Designing a minibinder against a DUF4224 domain-containing protein

Target sequence: MIGPVLQFQDLQELCKPGEHPRLATVEAWARKIGLRYTYDGRGGIVTTVDALNAAIGLPAANDGDAYPPDLV

Starting binder sequence: SSKKEDIERLKRIVRRLLSMLEKGKMTKQQVRAKLYVQLRAMKDSYEWAKDFLEKLRKASSAKDIIKVLKDLLKELDEQ

Computed backbone of the complex, before any changes:
Amino acid sequence: MIGPVLQFQDLQELCKPGEHPRLATVEAWARKIGLRYTYDGRGGIVTTVDALNAAIGLPAANDGDAYPPDLV
Amino acid sequence: SSKKEDIERLKRIVRRLLSMLEKGKMTKQQVRAKLYVQLRAMKDSYEWAKDFLEKLRKASSAKDIIKVLKDLLKELDEQ
């Protein structure tokens, strides 16, 4: 199942809250954190919650500090 | 899912985010992003979610993010 979509406005808020950064700034931020995204055809970018979770996911601990499944 | 299930799930997420931020396993930006997604998904169903989105928007330091998380847990305990 495809997760919810994060629109350009969502990504602007994640990048620089309240500042409404331009495409170039949001793109640079997305690339910096390893976020997969596509162009929305309206001068912005769009992604999914799954892509965001992958970009900012938590590493599993090697000694049994497992990530709870209710977060994914 | 029911309101009770939504609240309990969010509590678990918030406790995990708080732990990870305090342990240095996540940055404040990573924690902000995860919390934003949760609150955004709930804002049309719960008025407190809108309030906490605004608090999160104004939070700038890791200390601010920790306070938002702790205040949210307190709110959720009252639900």

Nothing here is measured in the laboratory: all structures and all effects on binding are computed predictions.

Candidate 1. Changing binder arginine 16 to aspartate leaves predicted binding about the same. In the first helix, Arg16 lies against the target's Tyr67 and Leu71. The shorter Asp16 keeps no lasting contact, and the binder shifts on the target, so those contacts appear dispensable. The starting sequence remains the working design, the one on which each candidate is built.

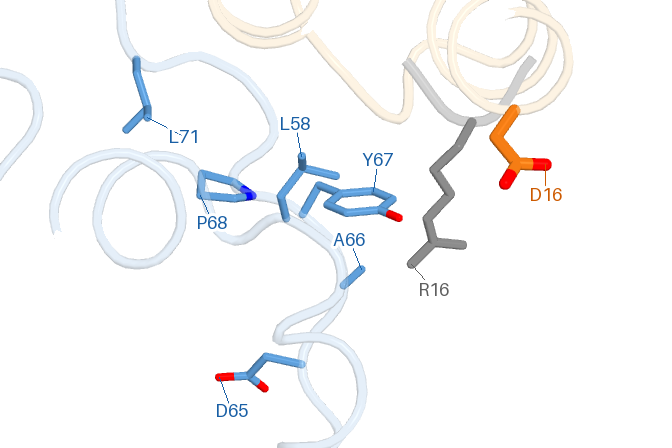
Arginine 16 to aspartate, with the old side chain in gray, the new one in orange, and target residues including Tyr67 and Leu71 in blue. In every panel, a dashed line is a polar contact in that particular model; only those that persist from model to model count as bonds in the text.

Candidate 2. With methionine 26 to tryptophan, modelled binding holds steady. Met26, in a binder loop, only grazes the target's Leu58. The larger ring rests against that leucine, and the binder moves so that its Lys34 reaches Leu58 too. The extra contact brings no clear benefit, and Met26 stays.

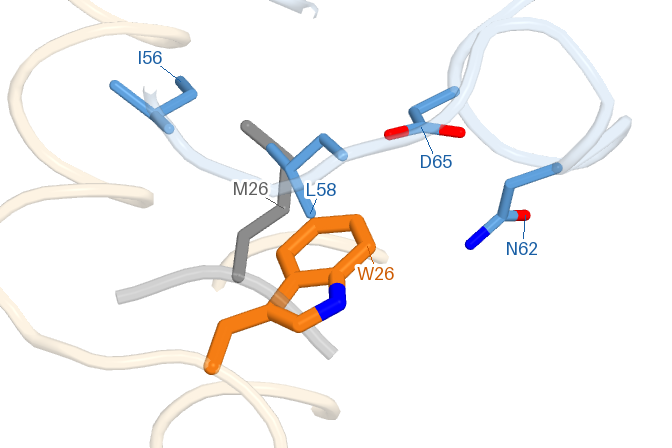
Methionine 26 to tryptophan, with target Ile56, Leu58, Asn62 and Asp65.

Candidate 3. The tyrosine 36 to lysine variant is predicted to be a far worse binder than the working design. Tyr36, in the second helix, hydrogen-bonds to the target's Asp10 and lies against Asp10, Glu13 and Leu14. Lysine might seem suited to these acidic neighbours, yet the variant cannot be placed reliably on the target. A positive charge apparently does not substitute for a broad ring with a hydroxyl group.

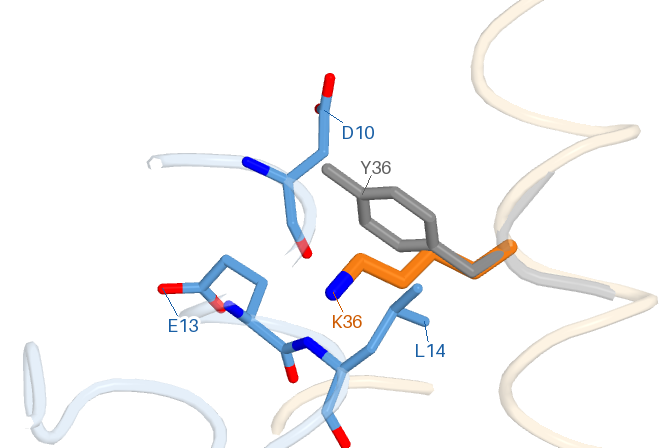
Tyrosine 36 to lysine, overlaid on the earlier pose, with target Asp10, Glu13 and Leu14.

Candidate 4. Arginine 16 to glutamate, compared with the working design, is computed to be about equivalent. As with aspartate, the contacts with target Tyr67 and Leu71 disappear and the binder repositions. Both charge reversals are tolerated, which suggests that the positive charge here matters little. The working design keeps Arg16.

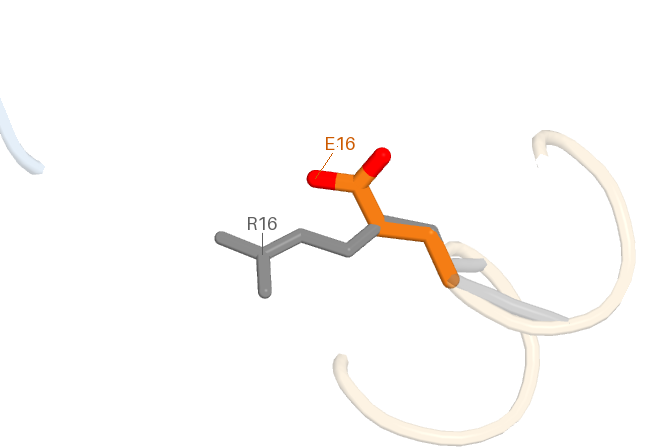
Arginine 16 to glutamate, with the old binder overlaid on the new pose and no target residue near enough to draw.

Candidate 5. Together, arginine 16 to glutamine, arginine 40 to tryptophan and arginine 57 to glutamate are expected to reduce affinity greatly. Beforehand, Arg16 meets target Tyr67 and Leu71, Arg40 in the second helix forms a salt bridge with target Asp10, and Arg57 in the third touches target Pro17 and Gly18. Afterwards, no dependable bound arrangement emerges. The lost salt bridge is a plausible cause, but the three effects cannot be separated.

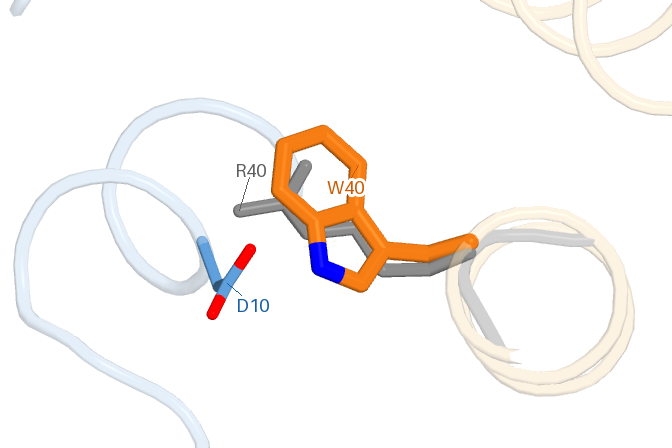
Arginine 40 to tryptophan, overlaid on the earlier pose, with target Asp10.

Candidate 6. Introduced into the working design, tyrosine 36 to methionine severely impairs predicted binding. The binder's placement becomes uncertain. Methionine could offer a nonpolar surface to target Leu14, but it has neither the flat ring nor the hydroxyl that bonds to target Asp10. Hydrophobic character alone seems insufficient here.

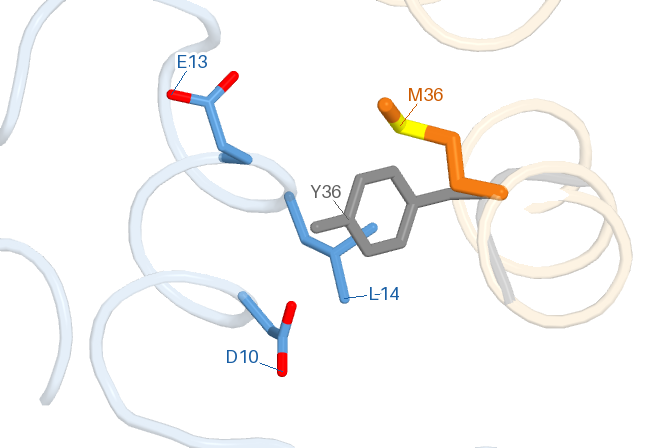
Tyrosine 36 to methionine, overlaid on the earlier pose, with target Asp10, Glu13 and Leu14.

Candidate 7. With arginine 40 to histidine, modelled binding weakens sharply. No trustworthy complex is found, and this time position 40 is the only change. Histidine is shorter than arginine and mostly uncharged at neutral pH, so it probably cannot maintain the salt bridge to target Asp10. The same reasoning fits the tryptophan in candidate 5.

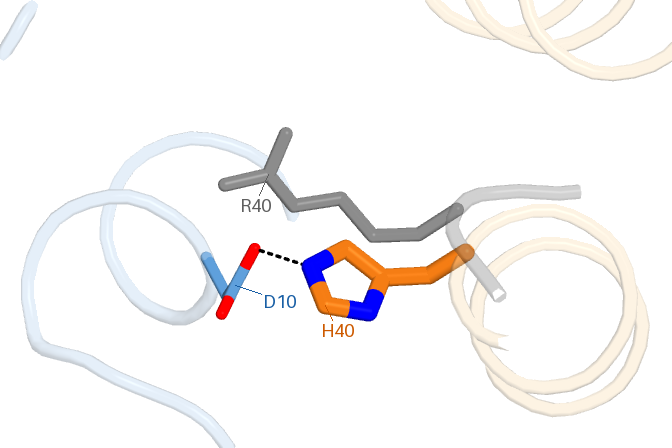
Arginine 40 to histidine, with target Asp10.

Candidate 8. The variant combining methionine 20 to asparagine, glutamine 30 to lysine and alanine 33 to isoleucine is predicted to be a worse binder than the working design. Position 20, in the first helix, has no stable target contact before or after. In the second helix, Lys30 keeps the glutamine's contact with target Ile56 and adds a hydrogen bond to its backbone. Binder Ile33 presses against target Leu14, Leu52 and Ile56, which alanine only brushes, and the pose changes. These added contacts do not explain the loss, and none of the replacements is kept.

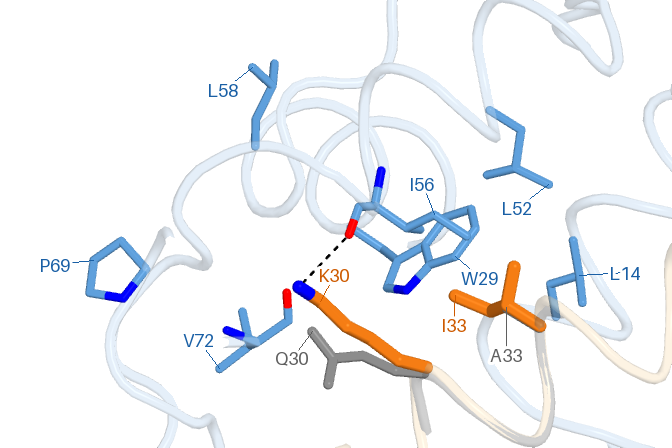
Glutamine 30 to lysine and alanine 33 to isoleucine, with the old binder overlaid on the new pose and target residues including Leu14, Leu52 and Ile56.

Candidate 9. Alanine 33 to isoleucine, glutamine 38 to glutamate and tyrosine 46 to phenylalanine together give weaker computed binding than the working design. Binder Ile33 again meets target Leu14, Leu52 and Ile56, while position 38 in the second helix and position 46 in a loop have no regular contact in either form. Isoleucine is common to this candidate and the previous one, so its branched shape may fit poorly, though it is never tested alone.

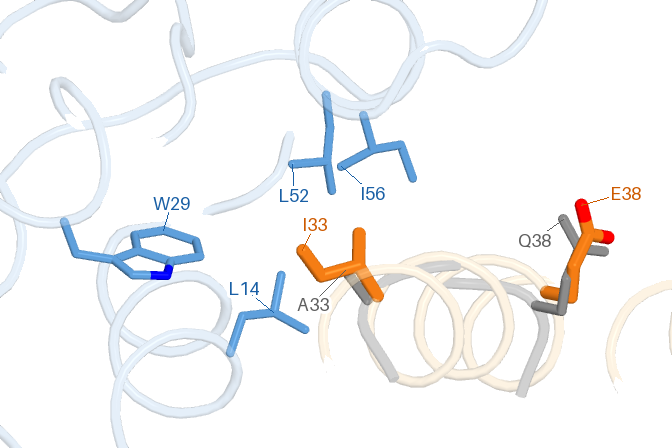
Alanine 33 to isoleucine and glutamine 38 to glutamate, with target Leu14, Trp29, Leu52 and Ile56.

Candidate 10. Arginine 12 to tyrosine is expected to be neutral for affinity. Arg12, in the first helix, has no consistent partner, whereas Tyr12 leans on target Pro69. The binder shifts, bringing its Lys34 against target Leu58. As in candidate 2, more contact with the target's loops makes little difference, and the working design is unchanged.

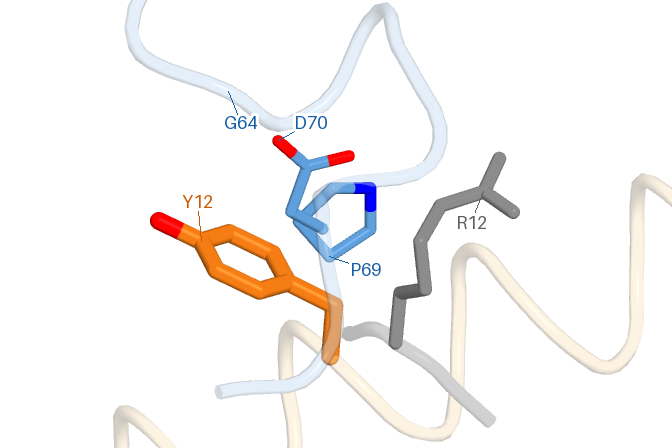
Arginine 12 to tyrosine, with target Gly64, Pro69 and Asp70.

Candidate 11. Placed in the working design, arginine 12 to leucine, arginine 16 to phenylalanine and lysine 23 to aspartate greatly impair predicted binding. Of these first-helix residues, only Arg16 has steady contacts to begin with, at target Tyr67 and Leu71, and the variant has no well-defined position. Since candidates 1 and 4 lose those contacts harmlessly, the contacts leave this result unexplained.

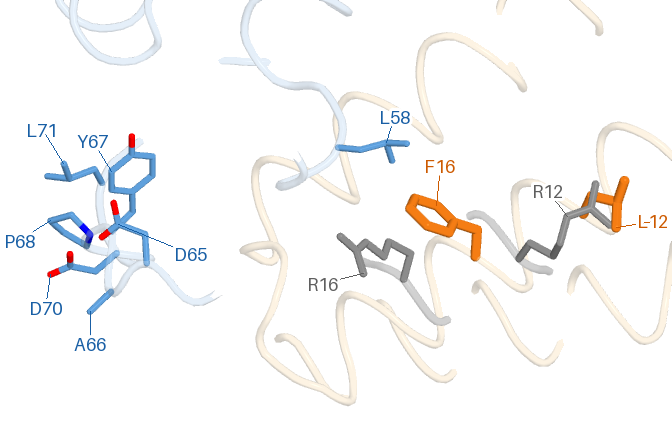
Arginine 16 to phenylalanine and arginine 12 to leucine, with target residues including Tyr67, Asp70 and Leu71.

Candidate 12. With tyrosine 36 to glutamate, modelled binding weakens drastically. The ring that covers target Asp10, Glu13 and Leu14 is gone, and the binder cannot be positioned with confidence. Repulsion from the two target acids may contribute, but lysine and methionine also fare badly, so losing tyrosine itself is the simpler explanation.

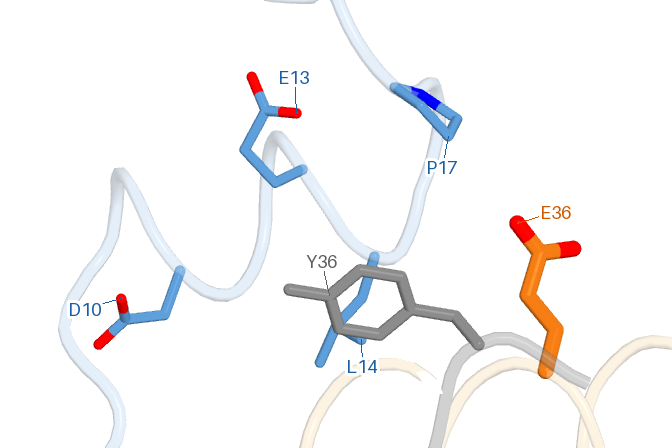
Tyrosine 36 to glutamate, with target Asp10, Glu13, Leu14 and Pro17.

Candidate 13. The variant with lysine 23 to leucine, glutamine 30 to asparagine and tyrosine 36 to glycine is predicted to be a much poorer binder. Originally Lys23 has no lasting contact, Gln30 touches target Ile56, and Tyr36 bonds to target Asp10; the variant yields no reliable complex. Glycine removes the side chain entirely and tends to destabilize helices. Given the earlier results at position 36, that could suffice, although the other replacements may contribute.

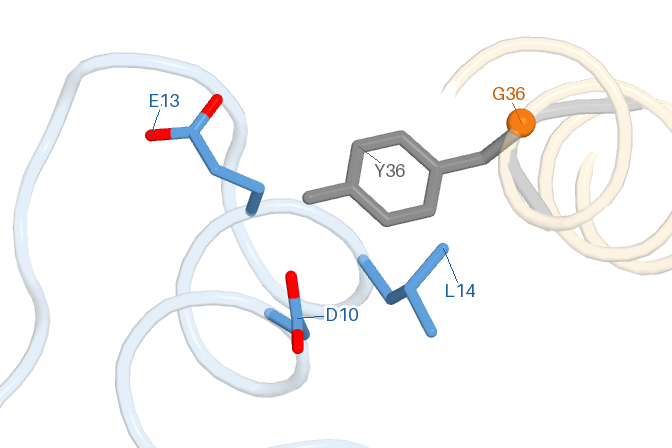
Tyrosine 36 to glycine, overlaid on the earlier pose, with target Asp10, Glu13 and Leu14.

Candidate 14. Arginine 12 to glutamate, lysine 34 to threonine and valine 37 to tryptophan jointly cause a large drop in expected affinity. Arg12 has no steady contact to lose. In the second helix, however, Lys34 hydrogen-bonds to target Asn53 and lies along Ile56, while Val37 fits against target Leu6 and Val49. The variant's placement is uncertain. Threonine may be too short for the bond, or tryptophan too bulky for the valine's space, but neither idea is tested separately.

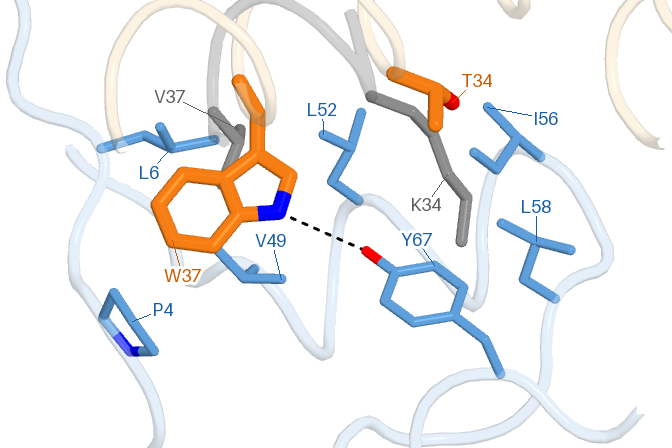
Valine 37 to tryptophan and lysine 34 to threonine, with target residues including Leu6, Val49, Leu52 and Ile56.

Candidate 15. Swapped into the working design, glutamine 30 to aspartate boosts predicted binding. Both side chains touch target Ile56, so the contacts do not account for the gain. The binder does shift, and the shorter, charged residue may let the second helix settle more favorably. Asp30 is carried forward in the new working design.

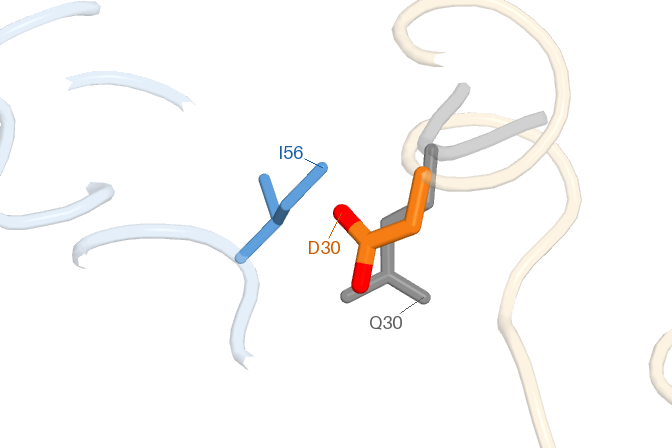
Glutamine 30 to aspartate, with target Ile56.

Candidate 16. With glutamine 29 to tryptophan, aspartate 30 to methionine and valine 37 to leucine, computed binding stays about level. Binder Gln29 has no stable contact, but its replacement reaches the target's Trp29, Ile33 and Ile56. Met30 retains the contact with target Ile56, and Leu37 adds target Leu52 to Leu6 and Val49. This extra nonpolar surface on the second helix gives no net advantage, perhaps because gains offset the loss of Asp30. The set is not adopted.

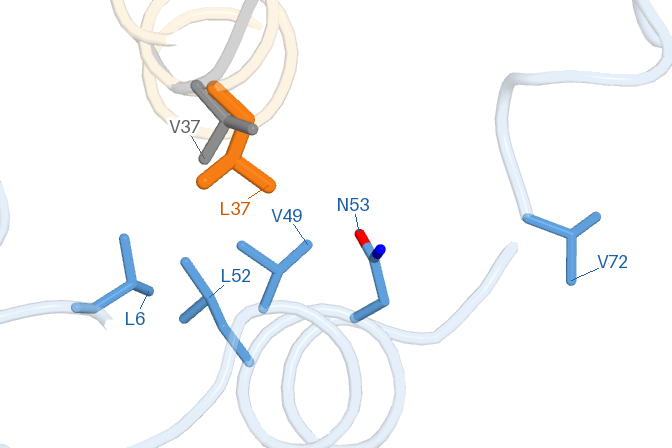
Valine 37 to leucine, with target residues including Leu6, Val49 and Leu52.

Candidate 17. The alanine 33 to methionine variant is predicted to be a better binder than the working design. Ala33 now just skims target Leu14 and Leu52, whereas Met33 nestles among the target's Leu14, Ile33, Leu52 and Ile56. A flexible, unbranched chain may adapt to this hydrophobic patch better than isoleucine does, although the isoleucine candidates carry other replacements and lack Asp30. Met33 joins the working design.

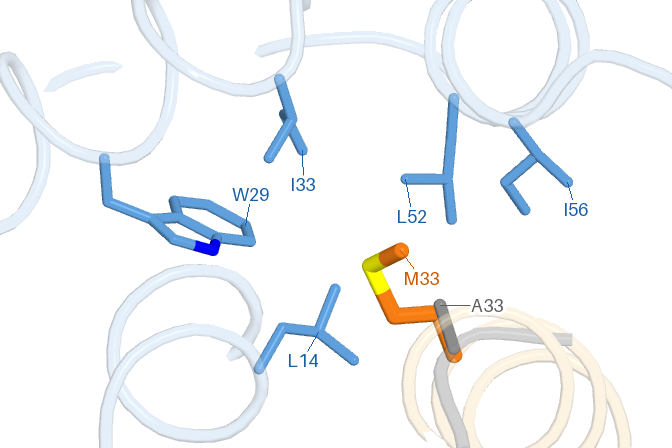
Alanine 33 to methionine, with target Leu14, Trp29, Ile33, Leu52 and Ile56.

Candidate 18. Isoleucine 13 to valine, methionine 20 to phenylalanine and arginine 57 to serine together give stronger modelled binding than the working design. In that design's current pose, Ile13 and Met20 of the first helix touch target Asp70 and Pro59 respectively, and neither replacement keeps a steady contact. Arg57, by now salt-bridged to target Glu13 and touching Pro17, gives way to a serine that hydrogen-bonds to Glu13. The contacts offer no clear reason for the gain, and no single replacement can be credited. All three are kept.

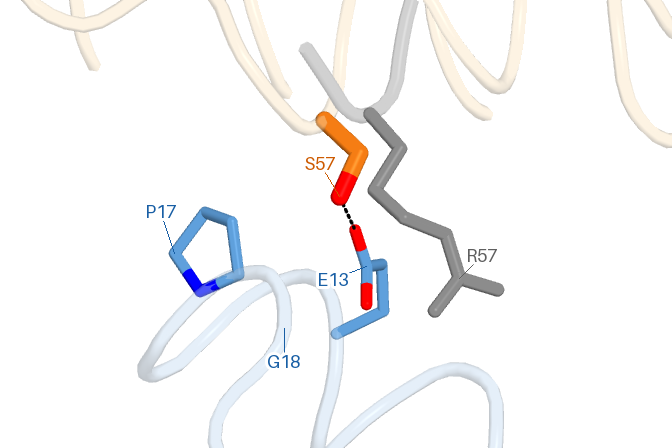
Arginine 57 to serine, with target Glu13, Pro17 and Gly18.

The best design overall is candidate 18, which differs from the start by Val13, Phe20, Asp30, Met33 and Ser57. It is predicted to bind far better than the starting design, and its interface is modelled with confidence.

Final binder sequence: SSKKEDIERLKRVVRRLLSFLEKGKMTKQDVRMKLYVQLRAMKDSYEWAKDFLEKLSKASSAKDIIKVLKDLLKELDEQ

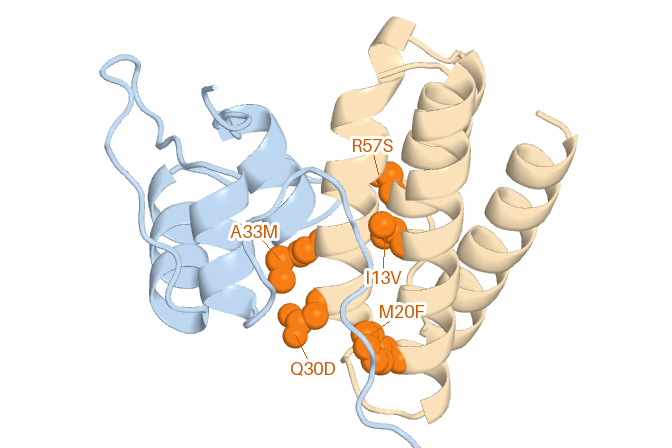
The whole final complex, with the target in pale blue, the binder in pale orange, and side chains that differ from the start as orange spheres.

The predictions favor an interface carried by the binder's second helix. The clearest preferences are for tyrosine at 36, which bonds to target Asp10 while covering Glu13 and Leu14, and for a long, positive arginine at 40, which pairs with the same aspartate. They also favor aspartate at 30, beside target Ile56, and a flexible, nonpolar methionine at 33, against target Leu14, Leu52 and Ile56. With less direct evidence, they support lysine at 34 for target Asn53, a modest aliphatic residue at 37 for target Leu6 and Val49, and a hydrogen-bond donor at 57 for target Glu13.

The main thing to avoid is replacing binder Tyr36 or Arg40. Isoleucine at 33, threonine at 34, tryptophan at 37 and the simultaneous removal of several first-helix positive charges are also suspect, though they appear only in combinations. Binder positions 12, 16 and 26 tolerate the single replacements tried, but added contact with the target's loops there does not by itself improve predicted binding.